Nanobody edits against a HIT domain-containing protein

A lysine on a helix stood out in the target site, contacted in the starting model by all three CDR loops of the nanobody. The target was a HIT domain-containing protein from Bacteria candidate phyla. All structures and effects described here came from computation, and none was measured by experiment.

Target sequence: MGNARFDDQKAVMQKILESGDCPFCPENLAKYHHGKVLREGNSWILTFNQWPREHAKYHLLLILKEHAVSLAELSQEASNEFFDHMRWAERRFMVRGGLLFMRFGETEYSGASVNHLHAQFIVPDKEAPNFEPVRFKVG

Starting nanobody: QVQLQESGGGLVQAGGSLRLSCAASGSSISGDPAGWYRQAPGKQREFVAISNDQITLYAGSVKGRFTISRDNAKNTVYLQMNSLEPEDTAVYYCNVFKNYKDYWGQGTQVTVSA

This is the structural model for those sequences.
Amino acid sequence: MGNARFDDQKAVMQKILESGDCPFCPENLAKYHHGKVLREGNSWILTFNQWPREHAKYHLLLILKEHAVSLAELSQEASNEFFDHMRWAERRFMVRGGLLFMRFGETEYSGASVNHLHAQFIVPDKEAPNFEPVRFKVG
Amino acid sequence: QVQLQESGGGLVQAGGSLRLSCAASGSSISGDPAGWYRQAPGKQREFVAISNDQITLYAGSVKGRFTISRDNAKNTVYLQMNSLEPEDTAVYYCNVFKNYKDYWGQGTQVTVSA
């Protein structure tokens, strides 16, 4: 959806997923991720999404630096750092409002495409021609 | 067309340090993701460290003890290994990812005695 202009990068991501590998695990992230990195902490990397949703003014990813799939796997330090990055993004981009979410657990239930904890920070571009809200499904 | 040659391996006592080098030839590796993997006998090759122009990432088991770096003028990637443990014993392989292809060295043995 809306990412056809990134075809070779999308094909690489699909190849990684089809092989059963995790595209957000450290070695694959460093090899294949080309979005600008905004911040790096001990537990998380904040970056622009390589395939932003249509009508998003900002679409950011916060990617856990270790492979984990459940919220219970997050340490207290990782949990605190999560919101440090999110508050930074809110200030840095002078956000009037947006959506922050993270799919977790089994991908059959969460609907995540990547089985690795990552949060999405999305700010709508309300001034875009023919703006339409972005819909997200669970399940 | 990148050729990689590791060096700096050897025998070291637990708690010691080693610095591995990976000299690249055939092409510049500046700007390409480059990293280190290792393989202990009877185990699958596992990720150790990787860097590109923006980020540096480590396996959890080596984080805080190992440091990847590079010297573009020498076309060389390094792995500084501190506080070595017997579980770090393995053949260490250099990896460069260039033009969507992985290039590998032949490996250098690191042995950590208790």

Residues are numbered sequentially along each chain, not by an antibody scheme. The lysine, target K31, lay against binder P33, I50 and F97, with a hydrogen bond to binder N95 and a salt bridge to binder D102. Each mutant was made by editing the best design so far.

1. I50L+L57V changed two CDR2 residues. Binder I50 had packed against target E27, A30 and K31, and binder L57 against target P26, L29 and K65. The pair was predicted to be unfavorable for binding and was dropped. The mutant could not be placed reliably on the target. Both positions stayed hydrophobic, so a poorer shape fit was plausible, though neither edit could be singled out.

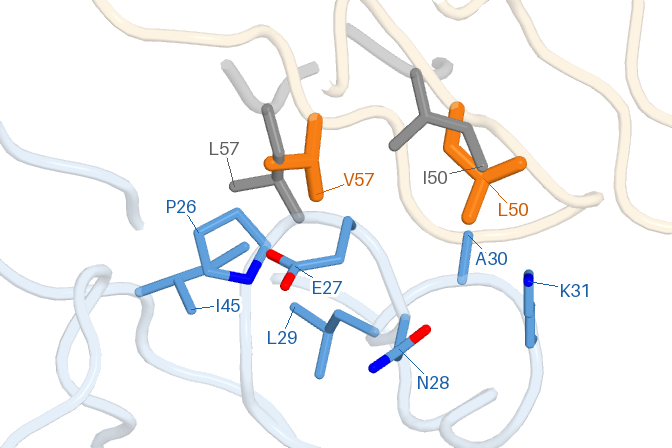
I50L+L57V, with old side chains in gray, new ones in orange and target residues, including P26, E27, L29, A30 and K31, in blue. The close-ups each come from a single predicted structure, whose polar contacts are dashed; the description keeps to bonds found in a majority of the models.

2. N52S+I55R also lay in CDR2. Binder N52 had hydrogen-bonded to the backbone of target A30, while binder I55 touched target A30, V37, E40 and I45. Predicted affinity after these edits was reduced, and neither was kept. No dependable binding geometry emerged. Serine may have been too short to reach the backbone, or arginine too polar for a mostly hydrophobic patch.

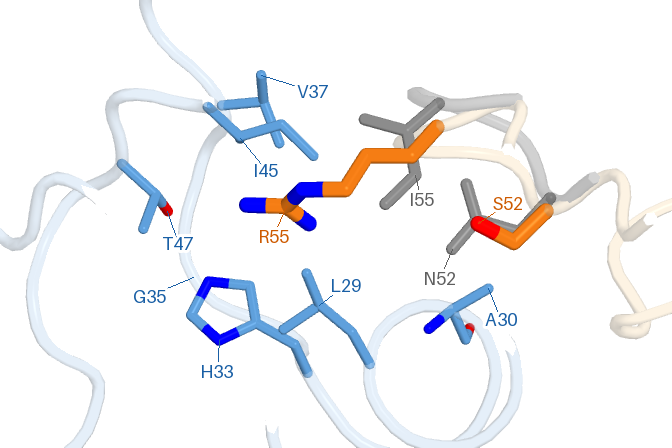
N52S+I55R laid onto the earlier design's pose, near target L29, A30, H33, V37 and I45.

3. Y58V replaced a CDR2 tyrosine that had no consistent contact with the target. With this edit, the nanobody was predicted to rank below the best design so far, and tyrosine stayed. The mutant's placement was uncertain, and the contacts did not explain the loss.

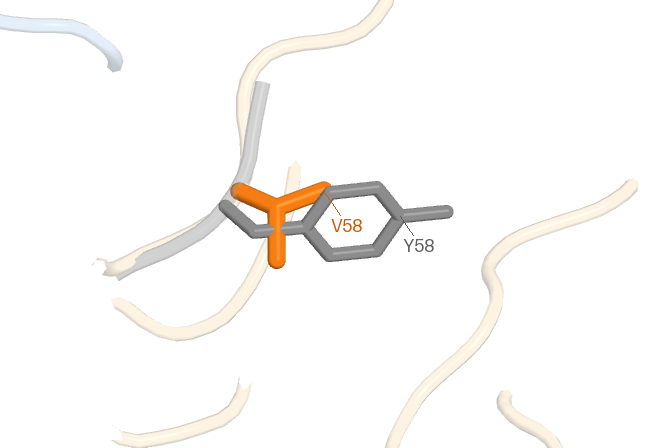
Y58V laid onto the earlier design's pose, with no target residue close enough to draw.

4. I50V removed one carbon from the side chain resting on target E27, A30 and K31. It was computed to be unfavorable for binding and was discarded. The model did not settle on a pose. Valine retains the branching of isoleucine, which suggested that reach toward the helix mattered here.

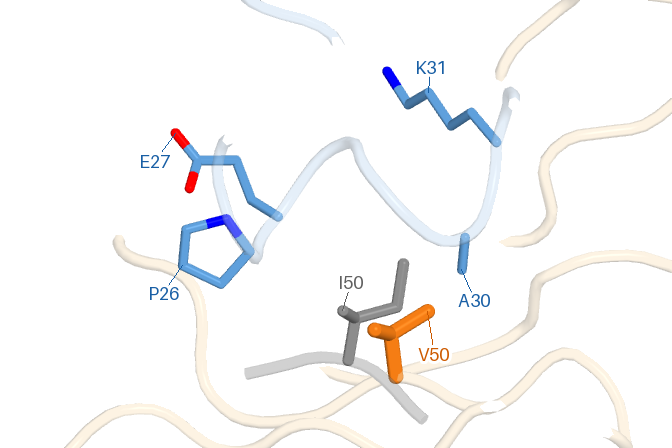
I50V beside target P26, E27, A30 and K31.

5. N95V replaced the CDR3 asparagine that hydrogen-bonded to target K31. Modelled affinity fell, so the starting design remained the best so far. No trustworthy contacts could be read. A valine side chain cannot accept a hydrogen bond and may have deprived the lysine's charged tip of a partner.

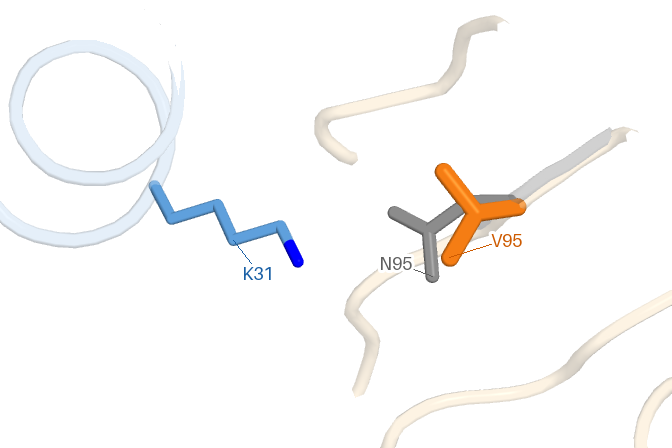
N95V laid onto the earlier design's pose, with target K31.

6. T56R put a long, positive side chain in place of a CDR2 threonine that only grazed target E40 and K65. The mutant was predicted to rank above the best design so far, and T56R was carried forward. The arginine itself just brushed target E40, but hydrogen bonds appeared elsewhere, from binder Y37 to target K31 and from binder Q54 to the backbone of target G35. Attraction to the glutamate, or a small resettling of the interface, may have accounted for the gain.

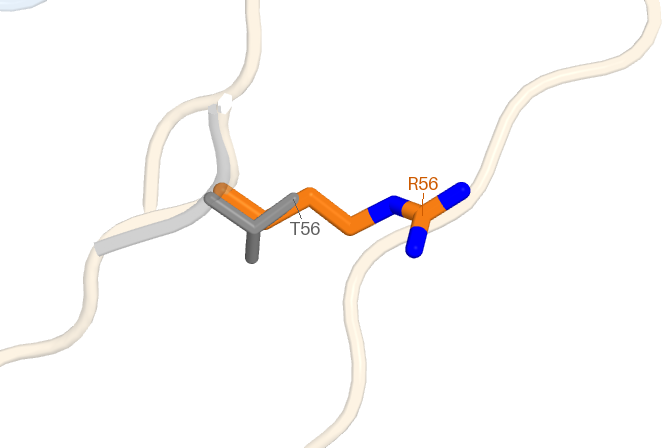
T56R, with no target residue close enough to draw.

7. I50M exchanged the isoleucine against target E27, A30 and K31 for a longer, unbranched side chain. It was predicted to be strongly unfavorable for binding and was not kept. No convincing complex was found. Together with the leucine and valine mutants, this suggested that the helix surface suited the particular shape of isoleucine, beyond its hydrophobicity.

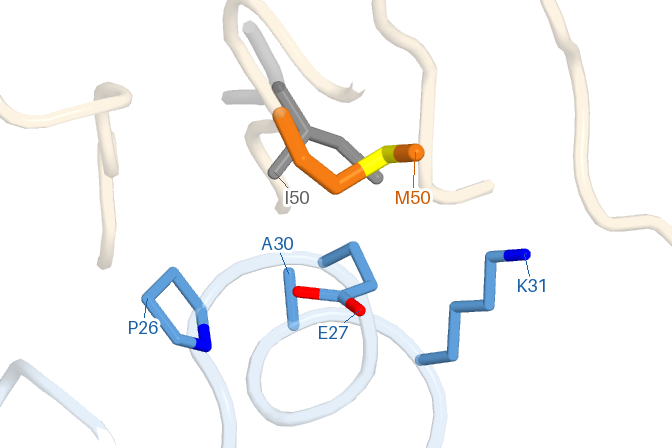
I50M beside target P26, E27, A30 and K31.

8. I55K introduced a charge where isoleucine touched target V37, E40 and I45. Expected affinity dropped sharply, and the edit was rejected. The pose was unresolved. Lysine might have paired with the glutamate, but the cost of burying its charge beside two hydrophobic residues probably dominated, in line with the earlier arginine mutant at this position.

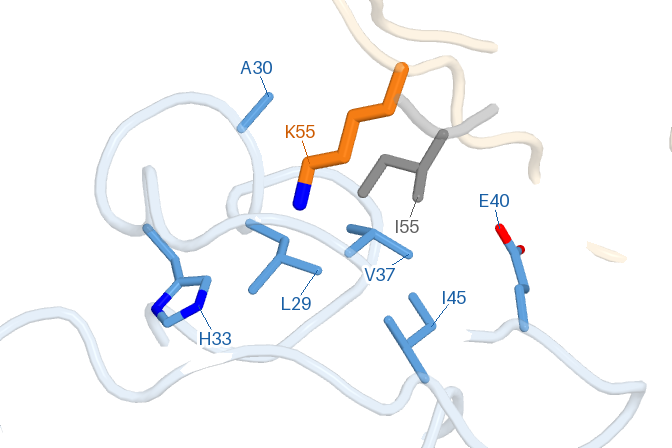
I55K among target L29, A30, H33, V37, E40 and I45.

9. I50R+F97D placed charges at two packing positions. Binder I50 had contacted target E27, A30 and K31, and binder F97, in CDR3, had covered target K31 and Y32. The prediction put this mutant far below the best design so far, and both edits were dropped. It had no reliable placement. Although the target offered opposite charges nearby, they probably could not compensate for lost nonpolar packing.

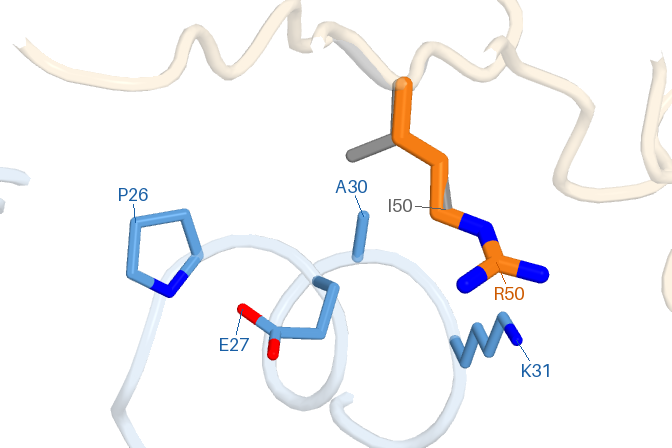
I50R laid onto the earlier design's pose, near target P26, E27, A30 and K31.

10. R56S shortened the CDR2 arginine that lightly touched target E40. It was computed to be highly unfavorable for binding, so arginine was retained. Serine made the same marginal contact, leaving the size of the loss unexplained. Since arginine outperformed both threonine and serine, longer-range charge attraction was one possible cause.

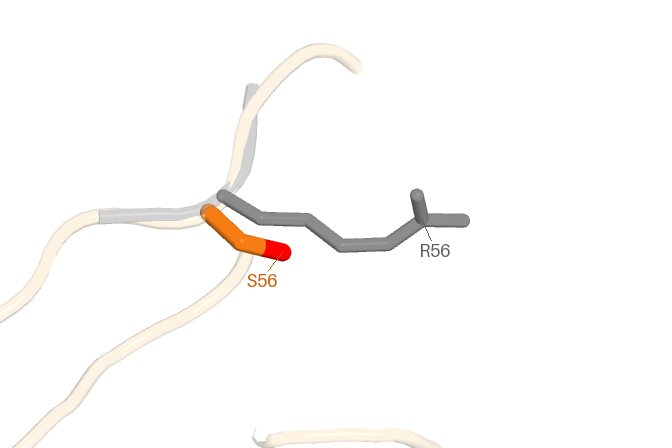
R56S, with no target residue near enough to be shown.

11. I55H+F97I altered the CDR2 residue lying on target V37, E40 and I45 and the CDR3 residue lying on target K31 and Y32. Predicted affinity was greatly reduced, and the pair was discarded. The nanobody adopted a different pose. Binder H55 packed against target M94 and R96 and hydrogen-bonded to the backbone of target V95, while binder I97 met target R92. The move suggested that the fit to the original site had been weakened.

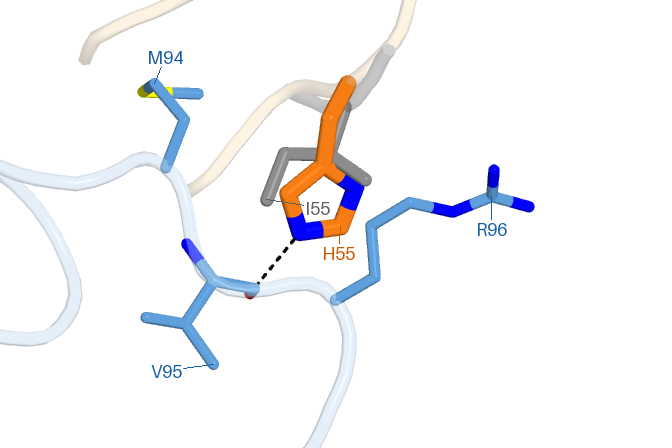
I55H with target M94, V95 and R96, the old binder laid onto the new pose.

12. F97Y+D102W enlarged two CDR3 residues. Binder F97 had packed against target K31 and Y32, and binder D102 had formed the salt bridge to that lysine. The mutant was expected to bind far less well than the best design so far and was set aside. Its contacts could not be established. Tryptophan may have crowded the lysine's tip, although the added tyrosine hydroxyl could also have contributed.

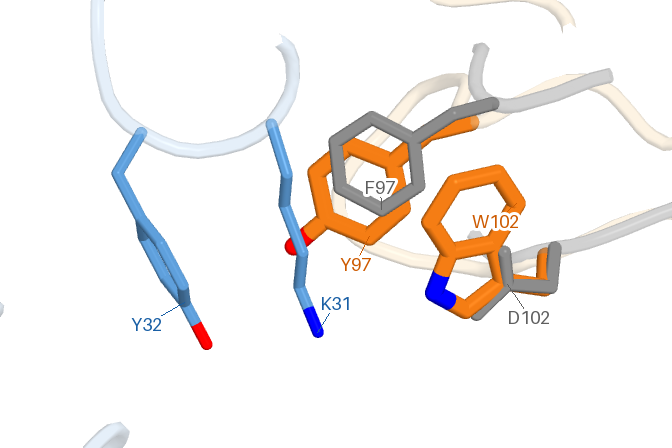
F97Y+D102W beside target K31 and Y32.

13. I55M+F97W changed the isoleucine touching target V37, E40 and I45 and the phenylalanine touching target K31 and Y32. The pair was predicted to be favorable for binding, and both edits joined T56R. Binder M55 now reached target L29 and H33, while W97 kept the phenylalanine's partners. The backbone of binder R56 gained hydrogen bonds to target E40 and K65, and binder L57 added contact with target A30. Binder Y37 lost its bond to target K31, and binder Y100 lost contact with target V12 and Y32. Flexible methionine may have let CDR2 settle closer, and the broader ring may have covered the helix better, but their contributions could not be separated.

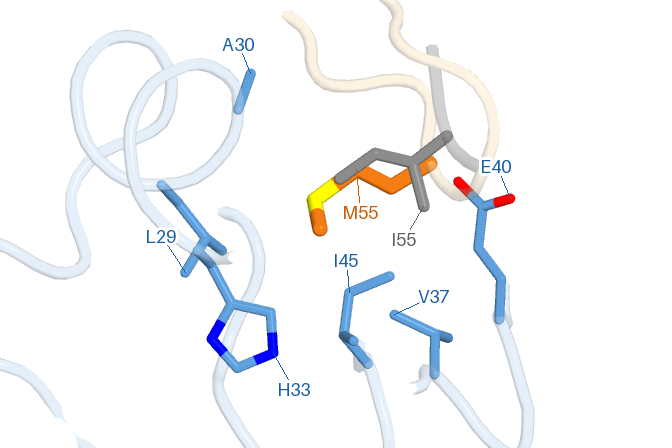
I55M among target L29, A30, H33, V37, E40 and I45.

14. D102N neutralized the CDR3 aspartate that formed a salt bridge with target K31. Computed affinity improved, and the edit was carried forward. Asparagine held the same lysine through a hydrogen bond. A neutral amide generally costs less to remove from water than a carboxylate, which may have outweighed the lost charge pairing.

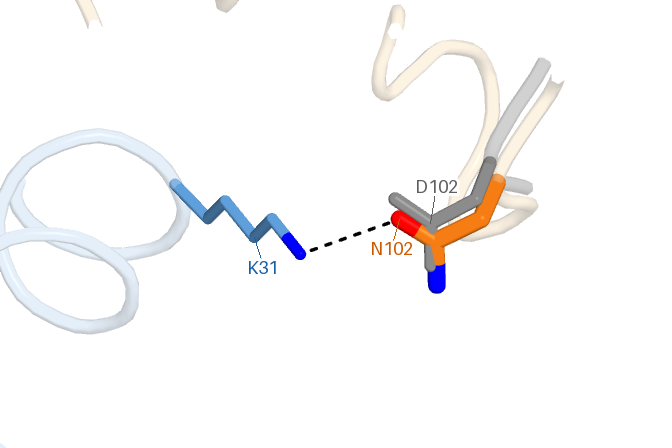
D102N beside target K31.

15. L57E introduced an acid where the CDR2 leucine lay against target P26, L29, A30 and K65. With this edit, the binder was predicted to rank far below the best design so far, and leucine stayed. No credible pose was obtained. Despite the nearby lysine, this largely nonpolar surface was probably a poor setting for a carboxylate.

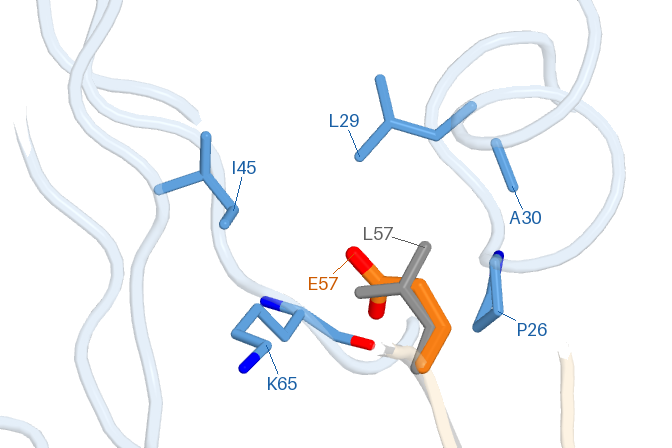
L57E laid onto the earlier design's pose, near target P26, L29, A30, I45 and K65.

The best design overall was mutant 14, carrying I55M+T56R+F97W+D102N. It was predicted to bind far better than the starting nanobody, with moderate confidence in the modelled interface.

Final nanobody: QVQLQESGGGLVQAGGSLRLSCAASGSSISGDPAGWYRQAPGKQREFVAISNDQMRLYAGSVKGRFTISRDNAKNTVYLQMNSLEPEDTAVYYCNVWKNYKNYWGQGTQVTVSA

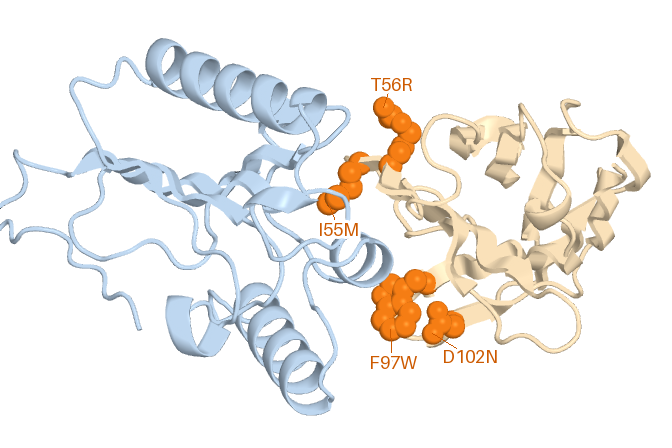
The whole final complex, with the target in pale blue, the binder in pale orange and side chains that differ from the start as orange spheres.

The predictions favored a binder that surrounded target K31 with nonpolar packing and offered it a small, neutral hydrogen-bond partner. Binder P33, I50 and W97 supplied the packing, with W97 also covering target Y32, and binder N102 supplied the bond. Isoleucine was preferred at binder position 50, and asparagine over valine at 95. A large aromatic appeared to suit position 97, although it was never edited alone.

Along CDR2, the predictions favored uncharged, hydrophobic side chains at 55 and 57, with methionine against target L29 and H33 and leucine against target P26, L29, A30 and K65. Between them they favored arginine at 56, which formed a salt bridge with target E40 in the final model. Binder N52 and Q54 hydrogen-bonded to the target backbone, and framework residues Y37, F47 and K63 extended the interface over target E27, P26 and E66.

The changes to avoid, by these predictions, were charges at binder positions 55 and 57, even conservative replacements of I50, a small polar residue at 56, and valine in place of Y58. An opposite charge nearby on the target was not enough to justify giving up a hydrophobic contact.